User: Which surface does the binder cover on this PAS domain S-box protein from Clostridium perfringens?

Target: MNSNLLEVLLDNIPYSVWLIGIDSRFIFVNKYYSNALKLSKEEIIGKSLSEIYTKEVADEYIGNYKLVIEEGRPKLFSGYENGLGYPNGAFLECYLAPIKENGEIKCFLGILQDQSERKKYEEELINQKELLNTIVESIPDGIYHKDKNGKYLKCNDTLVNEYYKKIEKK

Starting binder: LNEELLSEKEMEEILEIVLEYVFDDNFPQPKLSPIEPEIEAESEEDALEQFKGVEALGNYIVEVEKVGEKTYRGRIKRR

In silico complex, binder last:
């Protein structure tokens, strides 16, 4: 494995991939990440988090690296972001893994995925479930199942009562 | 990518972590496209030799296809 092949491979990954030093300075970014930031690789490599992001965002990201240092193992972070690279907001998942040499952390590998479509899809499913429940509760009837012995497994008395009420009116 | 900063072992570790993340069944995202890097090579045998570092990870195979005069596409698949 040589560095040219690794860079070609990482540039083919449809996620943001980067390497950052213990000094919080970028060592490498792949094509997807540089495109998301709308900066060339040369404009990013060598810069710190504080030079690319606002102080508030950079301080949060530095905090995440500190957690990886303390635990000494990969960690997954997630949340909504509405800033550099994501002006319309996005739900992002960030995987941070330490790269160790002789038991000491040498640098960090980052992989970031925009999960906004998955998150939107999950919210749509939740809304459809809530709409279905609202419709079921709005039906003035008992929705029920019987087992093979005639026992009710799930029953709503509303249907039975409302049906009899309608019959009595007529 | 600075070769003085990363050993060959560390580069293989980085690639393995990335590929395991991409192919992780616990993160079910439809892939928009397969992982198909294009490299410059003199022959199919040369292209396979260049990609052998990926297959050396043990969980991946690379199928190569000539797509230009000296350009080969490698399709990375999990075993």
């Amino acid at each position: 494995m040589n560095s040219n092949l690794l860079e070609v491979l990482l540039d083919n990954i449809p996620y943001s991939v980067w390497l950052i030093g213990i000094d919080s300075r970028f060592i490498f970014v792949n094509k997807y990440y540089s495109n998301a930031l709308k900066l060339s690789k040369e404009e990013i490599i060598g810069k710190s988090l504080s030079e690319i992001y606002t102080k508030e965002v950079a301080d949060e990201y530095i905090g995440n690296y500190k957690l990886v240092i303390e635990e000494g193992r990969p960690k997954l972070f997630s949340g909504y972001e509405n800033g550099l690279g994501y002006p319309n907001g996005a739900f992002l998942e960030c995987y941070l893994a330490p790269i160790k040499e002789n038991g000491e952390i040498k640098c960090f590998l980052g992989i970031l995925q925009d999960q906004s479509e998955r998150k939107k899809y999950e919210e749509e499913l939740i809304n459809q479930k809530e709409l279905l429940n609202t419709i079921v509760e709005s039906i003035p009837d008992g929705i029920y199942h019987k087992d093979k012995n005639g026992k009710y497994l799930k029953c709503n008395d509303t249907l039975v009562n409302e049906y009899y009420k309608k019959i009595e009116k007529k | 990518l600075n070769e003085e900063l990363l050993s060959e072992k560390e580069m293989e570790e980085i690639l393995e972590i990335v590929l395991e993340y991409v192919f992780d069944d616990n993160f079910p995202q439809p892939k928009l496209s397969p992982i198909e890097p294009e490299i410059e090579a003199e022959s199919e045998e040369d292209a396979l030799e260049q990609f052998k570092g990926v297959e050396a990870l043990g969980n991946y195979i690379v199928e190569v296809e000539k797509v230009g005069e000296k350009t080969y596409r490698g399709r990375i698949k999990r075993r």

Reply: The 79-residue minibinder covers a largely hydrophobic patch. It spans the target's N-terminal helix, including Leu5, Leu6, Leu9 and Leu10, the loop from Ile13 to Tyr15, and a sheet bearing Leu19, Phe28, Tyr95, Leu109 and Ile111. All structures and binding effects here come from computation, with nothing measured.

User: What does P34A/G53S do? Binder Pro34, in a loop, grazes target Asn12, and Gly53, in the second helix, grazes target Met1.

Reply: The modelled interface improves greatly, and this mutant becomes the baseline. Ala34 has no lasting contact, and Ser53 only brushes target Met1 and Leu5. The pose shifts, however, and binder Leu6 settles against target Leu19, Ile27 and Phe28. That hydrophobic packing may explain the gain, which cannot be assigned to either mutation alone.

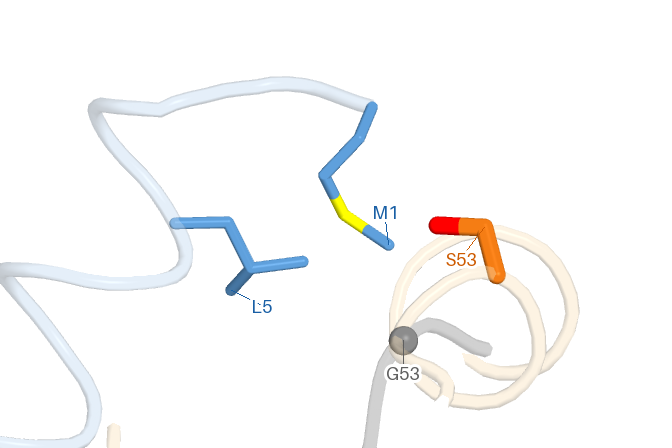
G53S near target Met1 and Leu5, with the old binder overlaid on the new pose, the old side chain gray, the new one orange and target residues blue. Only one of the repeated predictions is pictured each time, with dashes for its possible hydrogen bonds; a bond that most other predictions lack is treated as absent in the text.

User: And V18W? Binder Val18, in the first helix, sits among target Leu10, Ile13, Val17, Leu109 and Ile111.

Reply: Predicted affinity decreases sharply. Tryptophan keeps target Ile13 and Ile111 and reaches Tyr15, but loses Leu10, Val17 and Leu109. The ring is probably too large for the hollow that valine fills.

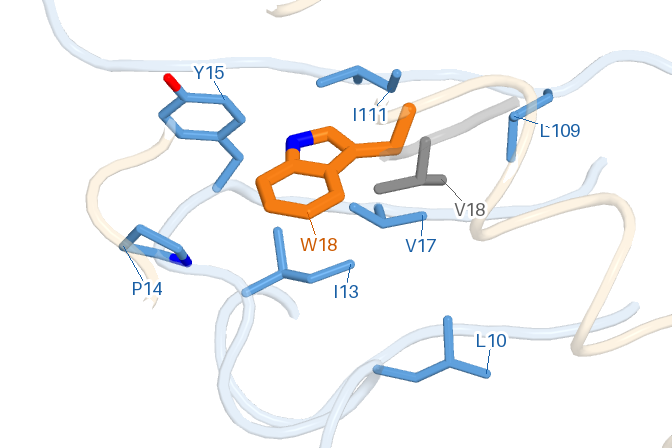
V18W with target Leu10, Ile13, Tyr15, Val17, Leu109 and Ile111.

User: How about Q29I, where the binder's loop glutamine rests against target Gln113?

Reply: It is expected to hurt. Isoleucine lies against target Arg118 instead, and these polar neighbours may suit glutamine better.

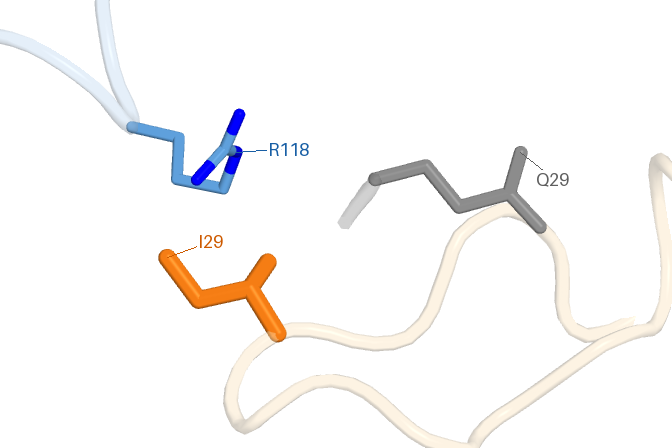
Q29I beside target Arg118, with the old binder overlaid on the new pose.

User: What about L1T/L15P? Binder Leu1 skims target Ile45, while Leu15, in the first helix, contacts target Leu9 and Leu10.

Reply: This mutant is predicted to bind far more weakly. The pose moves, Thr1 skims target Asp23, and Pro15 meets only target Leu6. Proline likely disturbs the helix as well as giving up leucine's packing, though the two mutations are not separated.

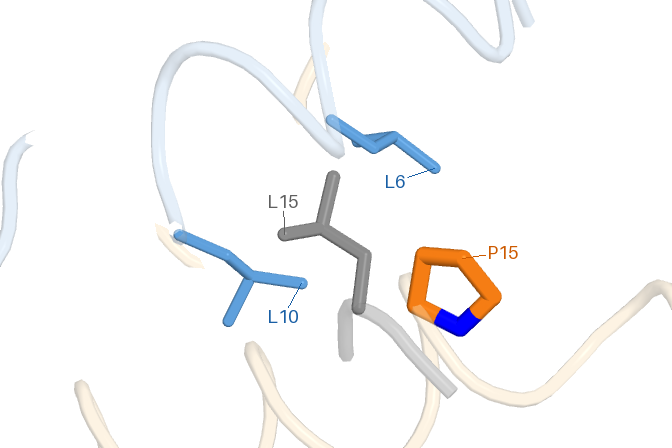
L15P with target Leu6 and Leu10, the old binder overlaid on the new pose.

User: Binder Phe27 is a loop residue with no stable target contact. What happens with F27M?

Reply: Predicted affinity increases, so F27M joins the baseline. Met27 has no stable contact either, but binder Met11 now reaches target Phe28, and binder Leu32 reaches target Tyr15. The effect seems indirect, perhaps because a flexible side chain lets the loop settle differently.

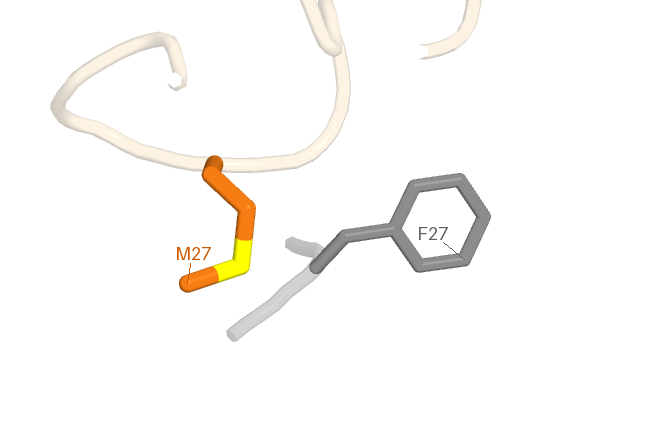
F27M, with the old binder overlaid on the new pose and no target residue near enough to draw.

User: And N2D, at a binder loop position with no regular target partner?

Reply: The modelled interface deteriorates. Asp2 finds no partner, and binder Glu8 even gains a hydrogen bond to the backbone of target Ser3. The contacts do not explain the decline.

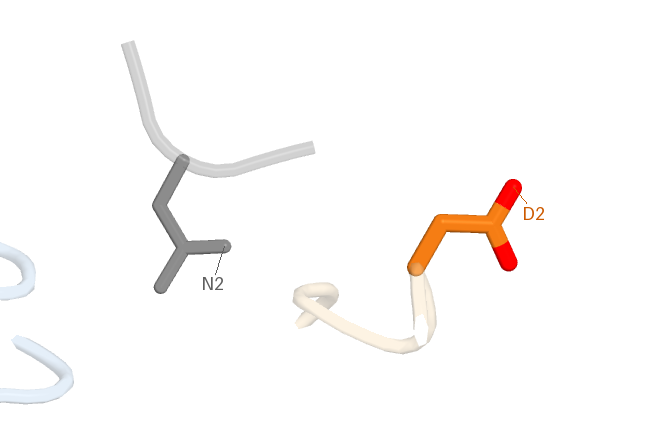
N2D, with the old binder overlaid on the new pose and no target residue in range.

User: What does E13R do? Binder Glu13 is on the first helix and makes no consistent target contact.

Reply: The mutant is predicted to bind more weakly. Arg13 hydrogen-bonds to the backbone of target Lys100, but placing a positive charge near that lysine may cost more than the bond returns.

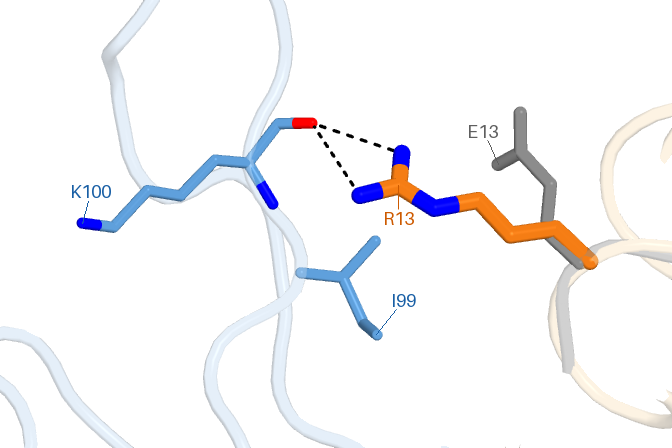
E13R beside target Ile99 and Lys100.

User: How does L1R/P37G fare? Binder Leu1 now has no lasting contact, and loop residue Pro37 lies against target Leu9 and Asn12.

Reply: The pair is expected to hurt. Arg1 gains no partner, Gly37 only grazes target Val8, Leu9 and Asn12, and binder Leu6 leaves target Ile27 and Phe28. Losing proline's packing and rigidity is a plausible cause, although Arg1 may contribute.

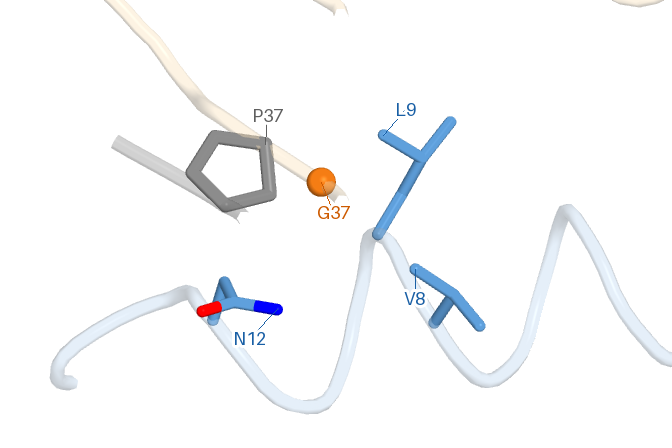
P37G with target Val8, Leu9 and Asn12.

User: And L6Q/I17Y? Binder Leu6 covers target Leu19, Ile27 and Phe28, and Ile17, on the first helix, touches target Leu109.

Reply: The modelled interface deteriorates badly. Tyr17 spreads over target Tyr95, Ala97, Ile99 and Leu109, while polar Gln6 lets go of its hydrophobic patch. That loss may outweigh the added contacts, but tyrosine could also fit poorly.

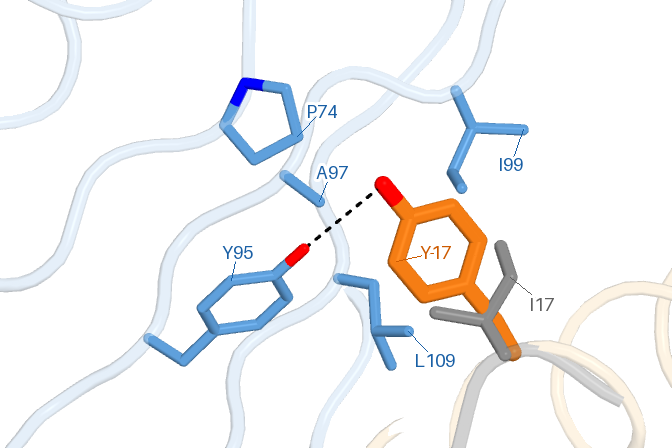
I17Y with target Tyr95, Ala97, Ile99 and Leu109.

User: Binder Glu10 forms a salt bridge with target Lys106. What follows from E10A?

Reply: Predicted affinity is essentially unchanged, and the baseline keeps Glu10. Alanine loses the bridge, and binder Leu6 slips off target Leu19. The charge pair probably adds little, as is common where water competes for both partners.

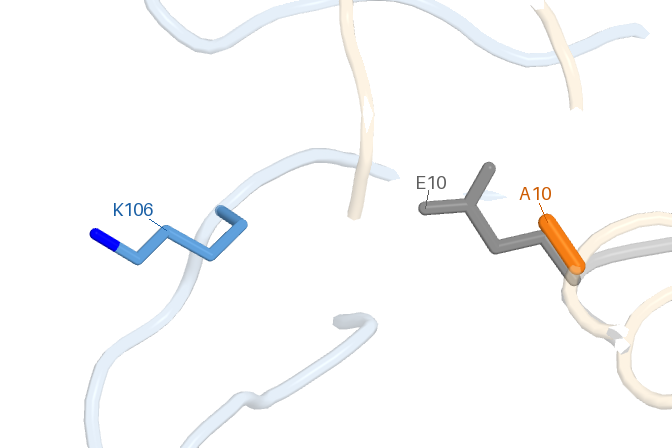
E10A beside target Lys106.

User: What about E38L/F51T? Binder Glu38, on a strand, brushes target Val8, and Phe51, in the second helix, presses on target Leu5 and Leu9.

Reply: Weaker binding is predicted. Leu38 still only brushes target Val8, and Thr51 keeps target Leu5 but loses Leu9. The pose shifts, taking binder Leu6 off its patch. Threonine may be too small and polar here, though its share of the effect is unknown.

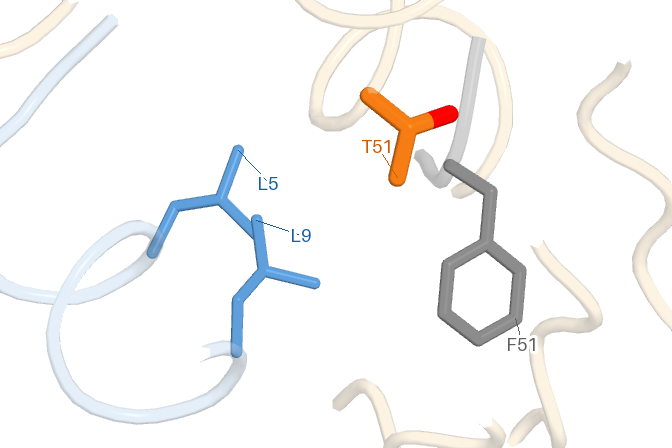
F51T with target Leu5 and Leu9.

User: And L5I/K66R? Neither binder Leu5, in a loop, nor Lys66, on a strand, consistently touches the target.

Reply: Together they are expected to hurt. Both new side chains also lack target partners, so the contacts offer no explanation.

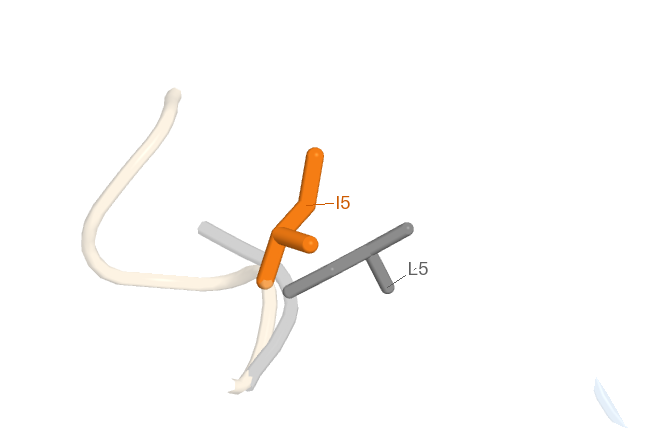
L5I, with no target residue close enough to show.

User: What does L15V/E38F do? Binder Leu15 contacts target Leu9 and Leu10, and Glu38 skims target Val8.

Reply: Predicted affinity decreases. Val15 touches target Leu6 and Leu10, while Phe38 merely skims target Val8 and Asn12. Binder Phe51 loses target Leu9, and binder Glu36 loses its backbone hydrogen bond to target Asn12. Like proline, valine misses target Leu9, suggesting that leucine's reach matters, though both replacements come with a second mutation.

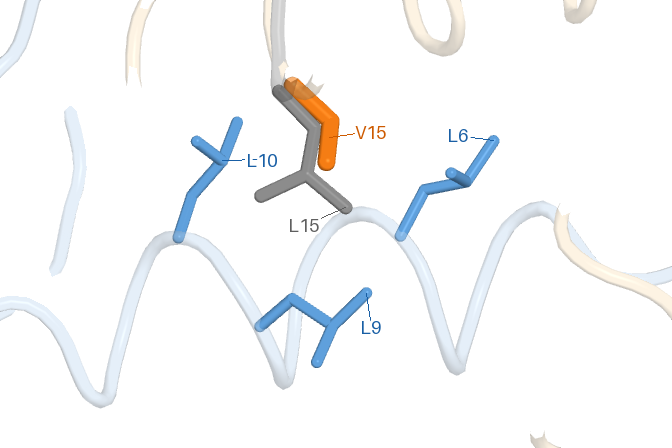
L15V with target Leu6, Leu9 and Leu10.

User: How about L57I, where the binder's loop leucine leans on target Leu9?

Reply: Much weaker binding is predicted. Isoleucine only grazes target Leu9. Branching closer to the backbone may spoil the fit or the loop's shape, but that small contact change hardly accounts for so large a drop.

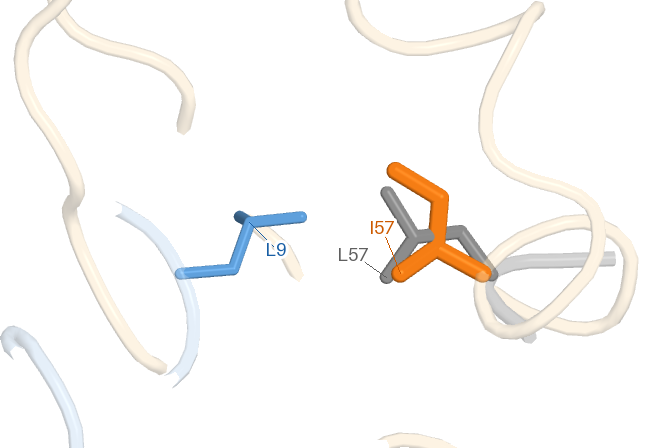
L57I beside target Leu9.

User: And V22F/I39Y? Binder Val22, on the first helix, meets target Tyr15, and Ile39, on a strand, brushes target Leu5 and Val8.

Reply: The modelled interface deteriorates. Phe22 adds target Ile13 and Ile111, and Tyr39 rests on target Leu5. Yet binder Leu6 loses target Leu19 and Ile27, and binder Met11 loses target Phe28. The extra bulk may unseat packing elsewhere.

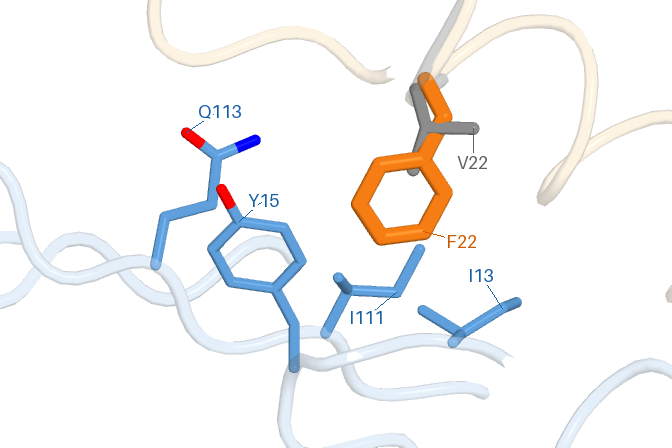
V22F with target Ile13, Tyr15, Ile111 and Gln113.

User: What happens with V54L? Binder Val54, in a loop, nestles against target Leu5, Leu6 and Leu9.

Reply: It is expected to hurt. Leucine retains only target Leu9, and binder Leu6 leaves its patch as binder Leu1 moves onto target Ser3 and Leu6. The longer side chain probably fits less snugly against the target's helix.

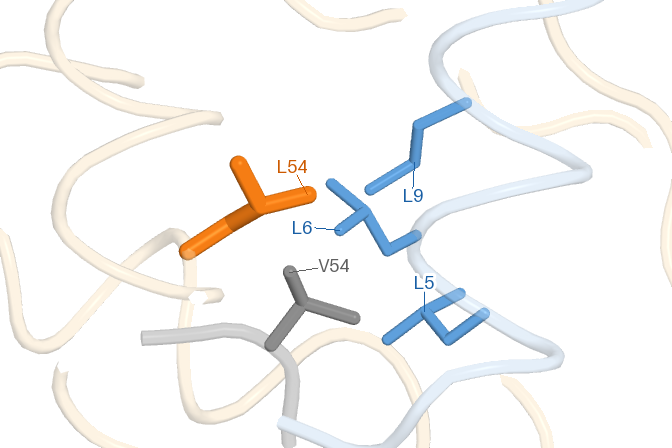
V54L with target Leu5, Leu6 and Leu9.

User: What about V18I/A34Q? Binder Val18 fills the hollow between target Leu10, Ile13, Val17, Leu109 and Ile111, while Ala34 has no regular partner.

Reply: Predicted affinity decreases steeply. Gln34 makes no lasting contact, and Ile18, like tryptophan, loses target Leu10, though it keeps the rest. Even one extra carbon may crowd this site, but A34Q could share responsibility.

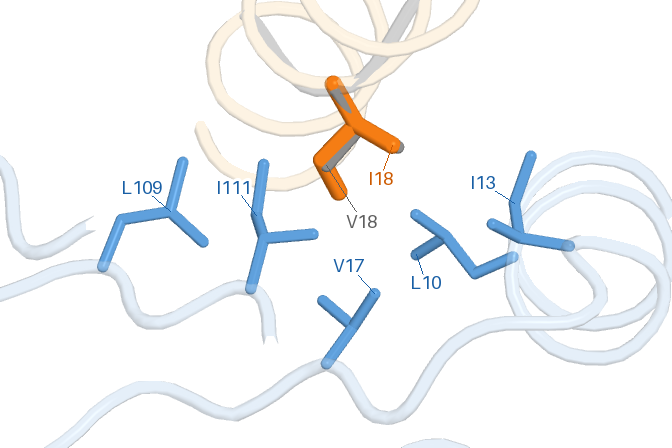
V18I with target Leu10, Ile13, Val17, Leu109 and Ile111.

User: And I39T, given binder Ile39's light contact with target Leu5 and Val8?

Reply: This mutant is predicted to bind more weakly. Thr39 only grazes target Leu5. The contacts change little, so the cause is unclear, though isoleucine may help support the binder's strand.

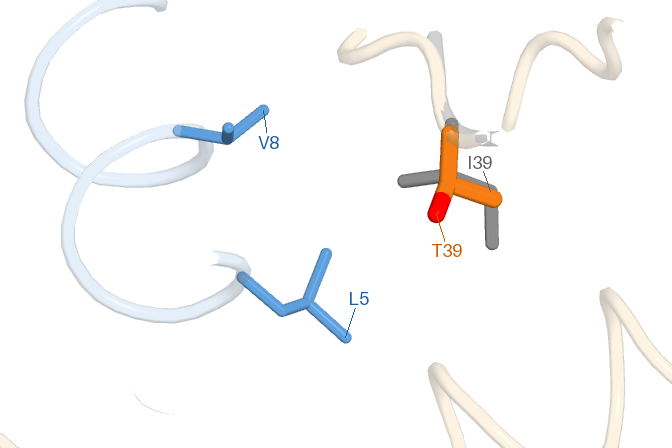
I39T with target Leu5 and Val8.

User: Which design comes out best overall?

Reply: The one carrying F27M/P34A/G53S, which is predicted to bind far more tightly than the starting binder and has a confidently modelled interface.

Final binder: LNEELLSEKEMEEILEIVLEYVFDDNMPQPKLSAIEPEIEAESEEDALEQFKSVEALGNYIVEVEKVGEKTYRGRIKRR

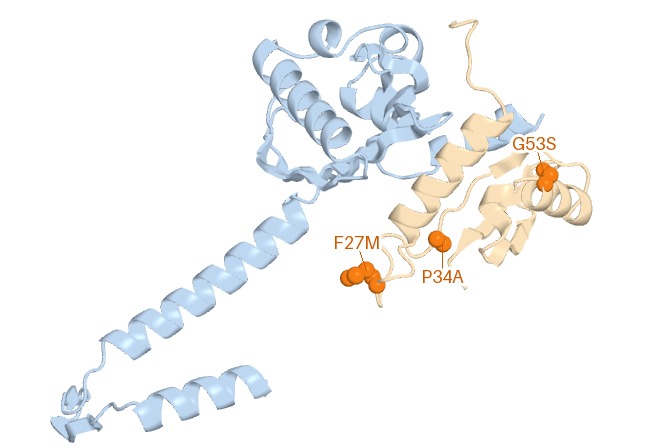
The whole final complex, with the target pale blue, the binder pale orange and side chains that differ from the start as orange spheres.

User: So what does this target want from a binder?

Reply: The predictions favor closely fitted hydrophobic side chains. On the binder's first helix, that means a small valine at 18 for the hollow around target Leu10, Leu109 and Ile111, leucine at 15 for target Leu9 and Leu10, and methionine at 11 reaching target Phe28. Just before that helix, leucine at 6 covers target Leu19, Ile27 and Phe28.

Binder Pro37, Phe51, Val54 and Leu57 converge on target Leu9, with valine preferred over leucine at 54 and leucine strongly preferred over isoleucine at 57. Support for binder positions 6, 15, 37 and 51 is less certain because it comes from paired mutations. Met27 and the Ala34/Ser53 pair appear to help indirectly, while binder Glu10's salt bridge seems dispensable.

The predictions argue against added bulk at binder positions 18 and 54, and possibly 22, as well as proline within the first helix, polar replacements on the hydrophobic face, and arginine near target Lys100. They favor preserving the fit of the whole patch over adding contacts at any single position.